# Side chain by side chain: a nanobody against an ACT domain protein

The target is a bacterial protein containing an ACT domain.

Target sequence: MAKAKKAKQLFFMIPDKAGLLDTVTAALAAAKVNISAICAYGMNRQATFMMTTSSNAKAKKALAKDKIRAKEYDVIVVEMSNKPGALQKVARRIGEAKINIKYMYGTPGAGKSATCVFSTSNDAKAIRLINK

Starting nanobody: QVQLQESGGGLVQAGGSLRLSCAASGQTSDLFSMGWFRQAPGKEREFVALILLKFGAPYYADSVQGRFTISRDNAETTVYLQMNSLKPEDTAVYYCAAADGLAGARPADFDYWGQGTQVTVSS

This is the structural model for those sequences.
């Protein structure tokens, strides 16, 4: 069964240049912060980073040393089996309730589970529907 | 459905400033992206700026970077385009656009459009 909960995602933007992922991940590694899920992309000369971490407070402090000001935003973290169709079942429950998925990203786990991060038009309702 | 209403267009001399507003109404809780495009006569619609409403995160076309600022209100239903250091090349009809998801710089990324507001920059 999928399990959904509220979480805080870090978000930041920095000017796009080579080596940014190295810089960001080195800062977090030096602070002993694990990244549990990450999405990064470039658009219009800005690099955008969204992530969940083992400690957002430590991550924010580490990134600030490189003049990166990350902010926290509410998201849903959904843990599910790492089997074909697991994400589809979650997506169907959200879609049947007419809840819009504004964005999502995911990471397969090492074992039998996967973790996905969602932002929706109604996170509280989405959590209730996923956990039924 | 979402309806978009632009305002703030007009005539201004080169070097001047204008501020455009776009108010969204209807099912606005689904919106994630809002932005501005512009179209000069005989040309295709051109990306100007967009903002990811949740984050307040702005993105700009190269031609307006440093001169234009996009922002949004706390309710995330109105976006603004502050246009400074205006040039005759900025003359166009400016269209507000909105999307239920993450949008890039293509018109096809956007689900809803306003009627447009004319900006004319005289030399």
């Amino acid at each position: 069964m999928a399990k959904a909960k509220k979480a805080k995602q870090l978000f930041f933007m920095i000017p796009d240049k080579a080596g940014l992922l190295d810089t960001v991940t080195a800062a977090l590694a030096a602070a002993k912060v694990n990244i549990s899920a990450i999405c990064a992309y470039g658009m219009n000369r800005q690099a955008t980073f969204m992530m969940t971490t083992s400690s957002n407070a430590k991550a924010k402090k580490a990134l600030a040393k490189d003049k990166i000001r990350a902010k926290e935003y509410d998201v849903i973290v959904v843990e599910m089996s790492n089997k074909p169709g697991a994400l589809q079942k979650v997506a169907r429950r959200i879609g049947e309730a007419k809840i819009n998925i504004k964005y999502m990203y995911g990471t397969p786990g090492a074992g039998k589970s996967a973790t996905c991060v969602f932002s929706t038009s109604n996170d509280a309702k989405a959590i209730r529907l996923i956990n039924k | 459905q979402v309806q978009l209403q632009e305002s703030g267009g007009g005539l201004v001399q080169a070097g001047g400033s204008l501020r455009l507003s776009c108010a969204a109404s209807g099912q606005t809780s689904d919106l994630f992206s809002m932005g501005w495009f512009r179209q000069a006569p005989g040309k295709e619609r051109e990306f100007v700026a967009l903002i990811l409403l949740k984050f307040g995160a702005p993105y700009y076309a190269d031609s307006v970077q440093g001169r234009f600022t996009i922002s949004r209100d706390n309710a995330e239903t109105t976006v603004y385009l502050q246009m400074n250091s205006l040039k005759p090349e900025d003359t166009a009809v400016y269209y507000c656009a909105a999307a239920d998801g993450l949008a890039g710089a293509r018109p096809a990324d956007f689900d809803y459009w306003g009627q447009g507001t004319q900006v004319t920059v005289s030399s």

The site lies mostly on the target's strands, where Phe11, Met13, Tyr41, Met43, Met50, Tyr73, Lys102 and Tyr103 offer hydrophobic surface. Loops add the polar Asn44, Arg45 and Asn100. Numbering is sequential along each chain, with no antibody scheme.

Every structure here, and every verdict on binding, is computed rather than measured. Each round makes a replacement in the nanobody and compares it with the baseline, the best design so far.

## Round 1: p.Tyr59Asn

Q: What is the predicted effect of p.Tyr59Asn on binding?

A: Neutral, so the baseline stays. In CDR2, Tyr59 lies against the target's Met13, Met43 and Asn44 and hydrogen-bonds to Thr48. Asparagine keeps only Asn44, and the nanobody's Asp30 and Tyr60 each lose a hydrogen bond. Why this costs so little is unclear.

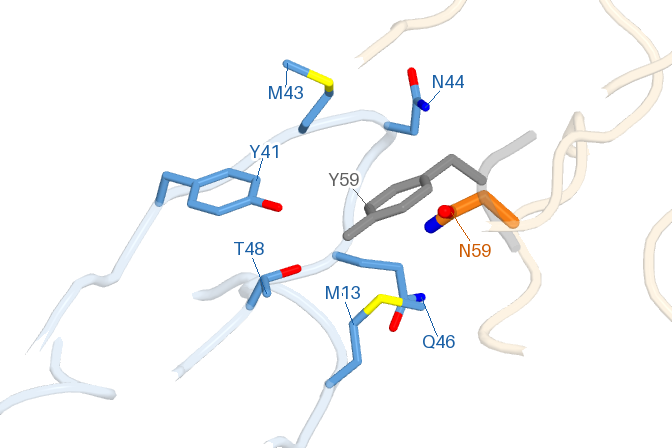
p.Tyr59Asn near Met13, Met43 and Asn44, with the old side chain gray, the new one orange and target residues blue. The close-ups each come from a single predicted structure, whose polar contacts are dashed; some don't hold up in repeat predictions, and the text doesn't count them.

## Round 2: p.Ala57Glu

Q: Where does p.Ala57Glu stand in predicted binding?

A: Far behind the baseline. Ala57, in CDR2, rests on the target's Phe11. The variant cannot be placed reliably; glutamate may be too bulky and polar here.

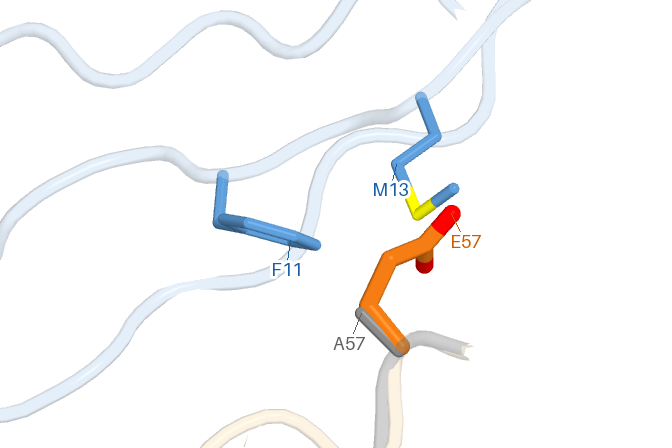
p.Ala57Glu overlaid on the baseline pose, beside target Phe11 and Met13.

## Round 3: p.Ala105Thr

Q: Is binding predicted tighter or looser after p.Ala105Thr?

A: Tighter, making this the new baseline. Ala105, in CDR3, only grazes the target's Asn44. Threonine packs against it, its extra methyl and hydroxyl probably filling a small gap.

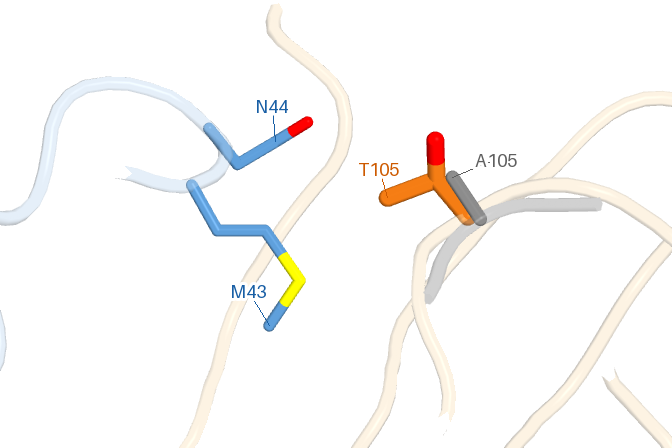
p.Ala105Thr beside target Met43 and Asn44.

## Round 4: p.Pro58Thr

Q: What does p.Pro58Thr do to computed binding?

A: The effect is negative. Either residue at this CDR2 position just brushes the target's Met13, while the nanobody's Leu31 loses its backbone hydrogen bond to target Lys102. Proline's rigidity may help shape the loop.

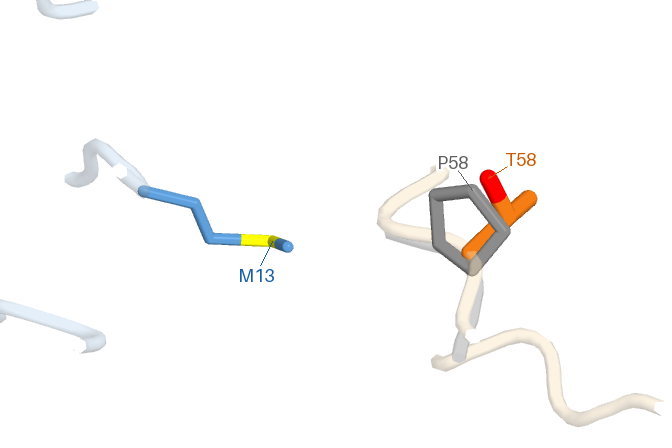
p.Pro58Thr near target Met13.

## Round 5: p.Phe32Tyr

Q: How does p.Phe32Tyr compare in modelled binding?

A: About level, so it is not kept. Both rings at this CDR1 position press against the target's Lys102 and Tyr103. The hydroxyl brings no new contact, and Leu31's backbone bond to the target disappears without evident cost.

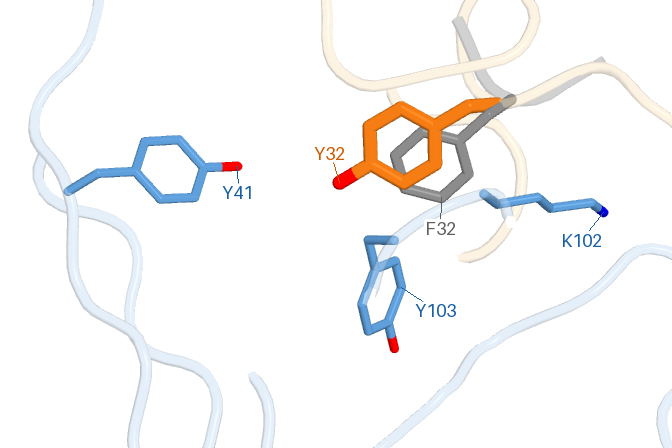
p.Phe32Tyr with target Tyr41, Lys102 and Tyr103.

## Round 6: p.Phe55His

Q: Should we expect tighter or looser binding from p.Phe55His?

A: Much looser. Phe55, in CDR2, nestles among the target's Phe11, Met50, Tyr73 and Tyr103. Histidine yields no dependable pose, suggesting that a smaller, polar ring suits this hydrophobic cluster poorly.

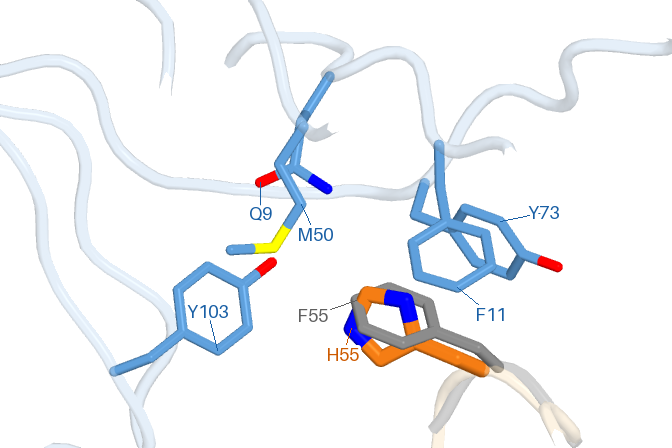
p.Phe55His overlaid on the baseline pose, among target Phe11, Met50, Tyr73 and Tyr103.

## Round 7: p.Ala57Asn

Q: What is the computed effect of p.Ala57Asn?

A: Strongly negative. In the current baseline, Ala57 touches the target's Met13 as well as Phe11. Asparagine leaves the placement uncertain, so even an uncharged side chain seems hard to accommodate.

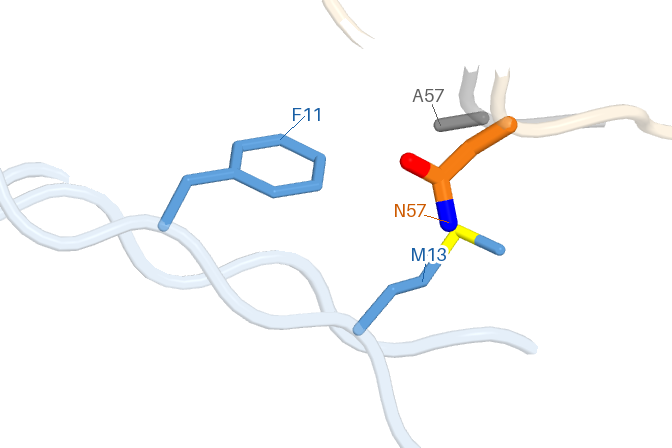
p.Ala57Asn beside target Phe11 and Met13.

## Round 8: p.Phe55Leu

Q: Where do the predictions place p.Phe55Leu?

A: Far behind, with no trustworthy pose. Leucine is hydrophobic but lacks the flat face that phenylalanine offers the target's aromatic residues, so greasiness alone appears insufficient.

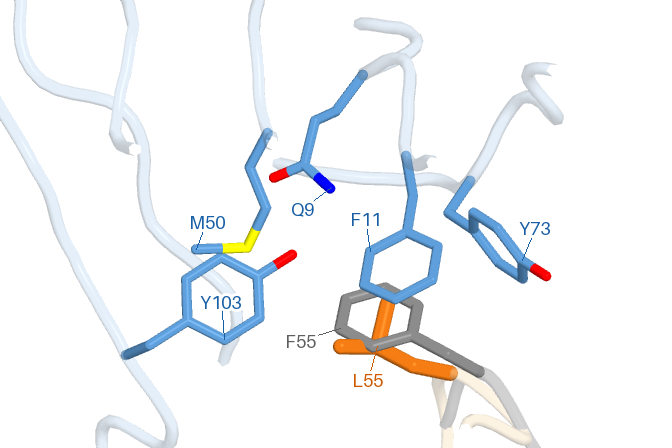
p.Phe55Leu overlaid on the baseline pose, near target Phe11, Tyr73 and Tyr103.

## Round 9: p.Ala57Tyr

Q: Tighter or looser predicted binding with p.Ala57Tyr?

A: Much looser. Tyrosine meets the target's Phe11 and Met13 just as alanine does, so the contacts don't explain the drop. Crowding is a plausible cause.

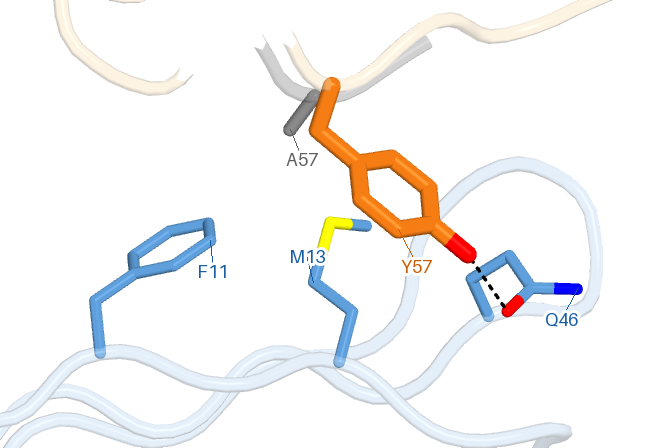
p.Ala57Tyr with target Phe11, Met13 and Gln46.

## Round 10: p.Phe55Val

Q: How does p.Phe55Val affect modelled binding?

A: Very negatively, and the complex is poorly defined. Valine is probably too short to span the target's cluster from Phe11 to Tyr103 as the ring does.

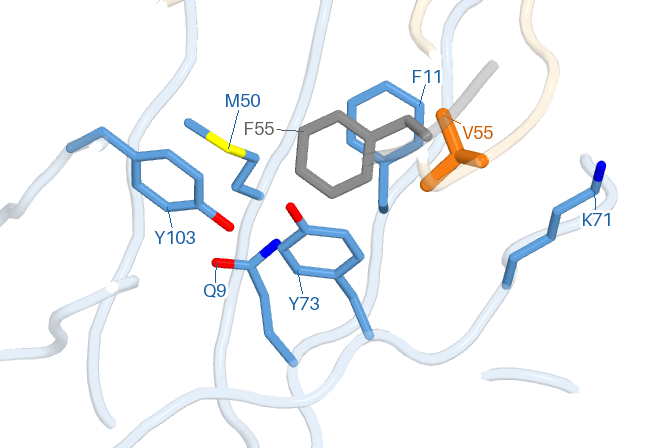
p.Phe55Val among target Phe11, Met50, Tyr73 and Tyr103.

## Round 11: p.Phe55Ile

Q: Where does p.Phe55Ile rank in computed binding?

A: Far behind the baseline, again without a reliable pose. Isoleucine is longer than valine, but a branched chain apparently cannot reproduce the ring's fit in the target's cluster.

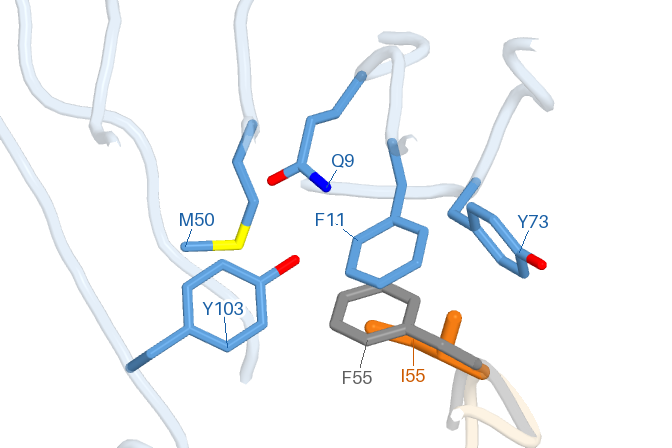
p.Phe55Ile overlaid on the baseline pose, near target Phe11, Met50 and Tyr73.

## Round 12: p.Tyr59Phe

Q: Is p.Tyr59Phe expected to tighten or loosen binding?

A: Neither, really, and the baseline stands. Tyr59 now lies on the target's Met13, Met43 and Gln46. Phenylalanine preserves that packing but cannot hydrogen-bond to Thr48, suggesting that bond is worth little.

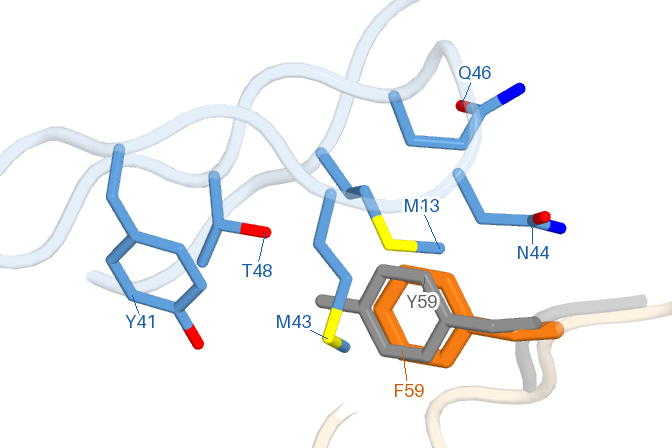
p.Tyr59Phe with target Met13, Met43, Gln46 and Thr48.

## Round 13: p.Phe55Glu

Q: What effect is predicted for p.Phe55Glu?

A: A strongly negative one, with no credible placement. Glutamate removes the ring and would push a charge into the target's hydrophobic cluster, where shedding water is probably costly.

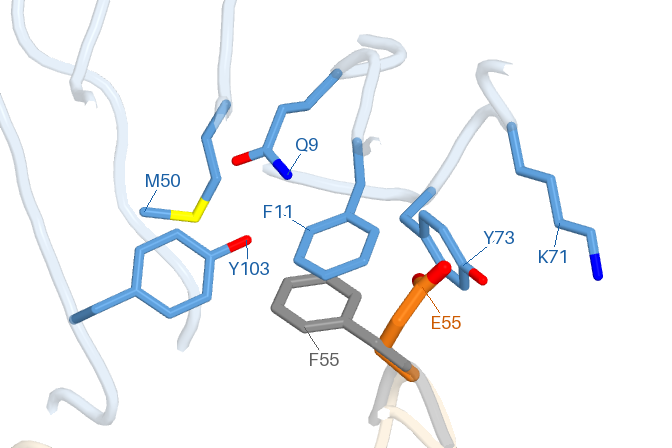
p.Phe55Glu overlaid on the baseline pose, among target Phe11, Met50, Tyr73 and Tyr103.

## Round 14: p.Ala57Leu

Q: How does p.Ala57Leu stand in modelled binding?

A: Far behind, and its pose is uncertain. Leucine should suit the target's Phe11 and Met13 chemically. Since larger residues of every kind tried fare badly here, space is the likely limit.

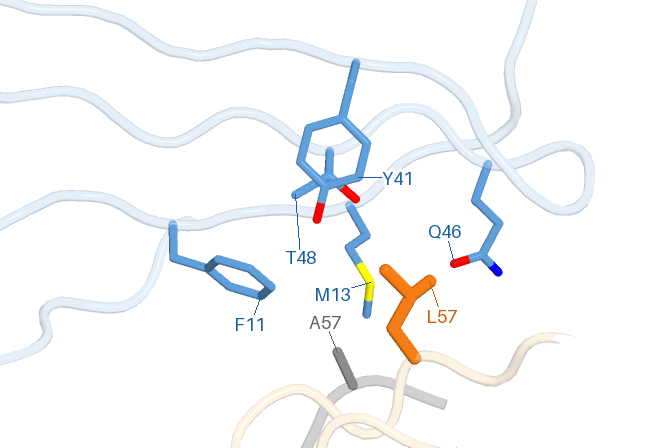
p.Ala57Leu near target Phe11, Met13 and Tyr41.

## Round 15: p.Tyr59Asn

Q: With Thr105 in the nanobody, is predicted binding tighter or looser after p.Tyr59Asn?

A: Tighter, and this becomes the baseline. Tyrosine's packing and its hydrogen bond to the target's Thr48 give way to light touches on Met13, Met43, Asn44 and Gln46, which don't explain the gain. The same replacement is neutral in round 1, so Thr105, which also meets target Asn44, may change what fits here.

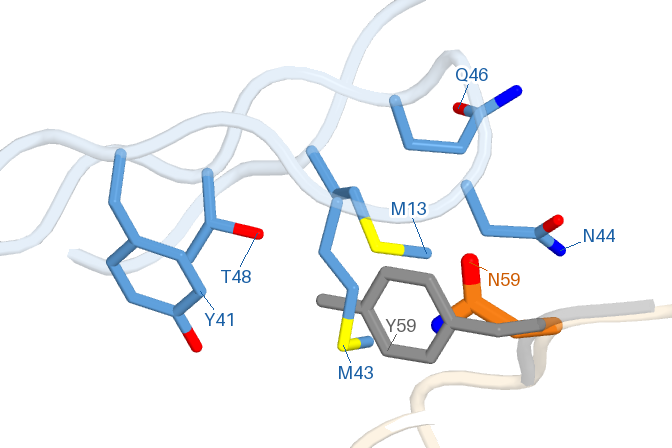
p.Tyr59Asn with target Met13, Met43, Asn44 and Gln46.

## Round 16: p.Gly104Pro

Q: What is the modelled effect of p.Gly104Pro?

A: Negative. Both residues at this CDR3 position merely skim the target's Met43. The nanobody's Leu52 gains contact with target Phe11, while Leu31 loses its backbone bond to target Lys102. Proline may restrict a loop that needs glycine's freedom.

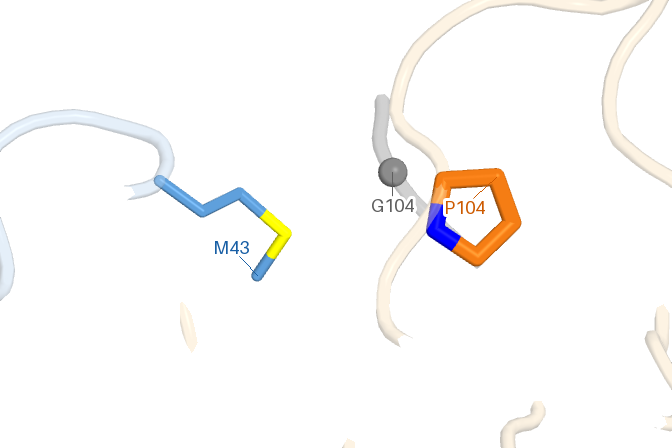
p.Gly104Pro beside target Met43.

## Round 17: p.Phe32Met

Q: Where does p.Phe32Met land in predicted binding?

A: Ahead, giving a new baseline. Methionine keeps the ring's contacts with the target's Lys102 and Tyr103, and the nanobody's Asn59 settles onto target Met43. A flexible hydrophobic chain may fit here better than either rigid ring.

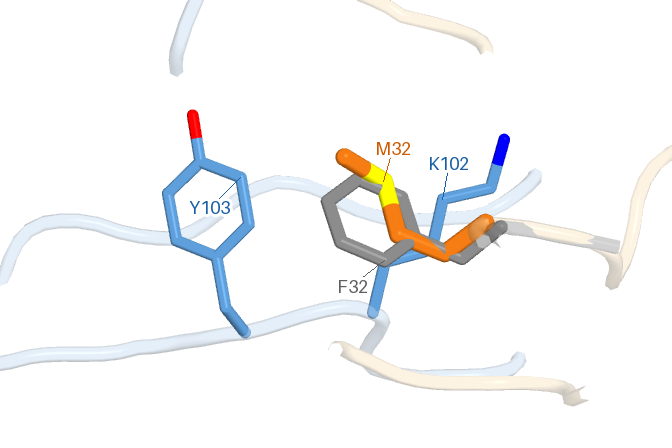
p.Phe32Met against target Lys102 and Tyr103.

## Round 18: p.Asn59Gln

Q: Tighter or looser computed binding after p.Asn59Gln?

A: Much looser. Glutamine trades the target's Met43 for Met13 and Asn44, hydrogen-bonding to the latter. Meanwhile, the nanobody's Leu31 and Asp100 lose backbone bonds to target Lys102 and Asn100, respectively. Larger rings are tolerated here in earlier rounds, so the new contacts shifting the nanobody seems a likelier cause than bulk.

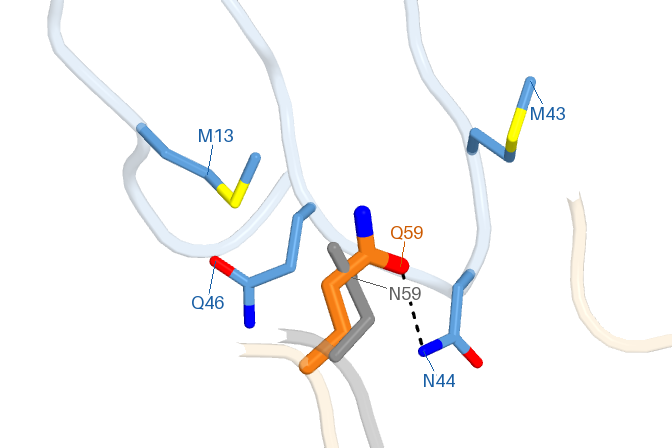
p.Asn59Gln with target Met13, Met43, Asn44 and Gln46.

## The final design

The best design is p.Phe32Met + p.Tyr59Asn + p.Ala105Thr. Its predicted binding is far better than the starting nanobody's, and its interface is modelled with confidence.

Final sequence: QVQLQESGGGLVQAGGSLRLSCAASGQTSDLMSMGWFRQAPGKEREFVALILLKFGAPNYADSVQGRFTISRDNAETTVYLQMNSLKPEDTAVYYCAAADGLAGTRPADFDYWGQGTQVTVSS

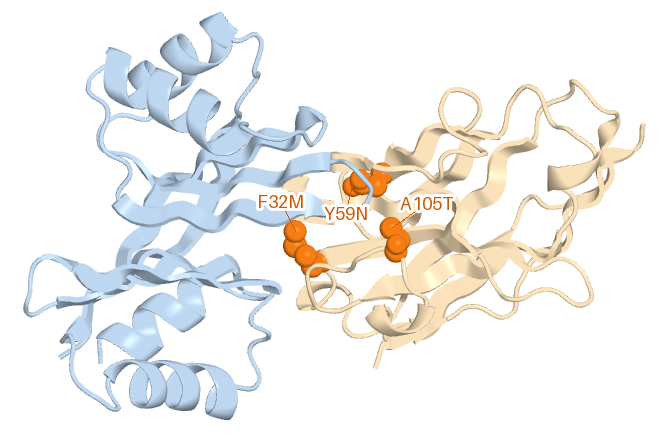
The final complex, with the target pale blue, the nanobody pale orange and the changed side chains as orange spheres.

## What this target wants

The predictions favor phenylalanine at nanobody position 55, set among the target's Phe11, Met50, Tyr73 and Tyr103, and a small alanine at 57, against Phe11 and Met13. Every alternative tried at either position falls far behind.

Around that core, they favor flexible, hydrophobic methionine at 32 against the target's Lys102 and Tyr103, and compact threonine at 105 against its Asn44. With that threonine present, asparagine is preferred at 59.

The final model also has backbone hydrogen bonds from the nanobody's Ser29, Asp30, Leu31 and Asp100 to target Asn100 and Lys102. Nanobody Lys54 hydrogen-bonds to target Asp74, Tyr103 and Ser119, Asp62 forms a salt bridge with target Arg45, and Leu102 covers target Tyr41 and Tyr103. These nanobody positions go untested.

The predictions argue against aliphatic or polar residues at 55, extra bulk at 57, glutamine at 59, and swapping out the nanobody's Pro58 for threonine or its Gly104 for proline.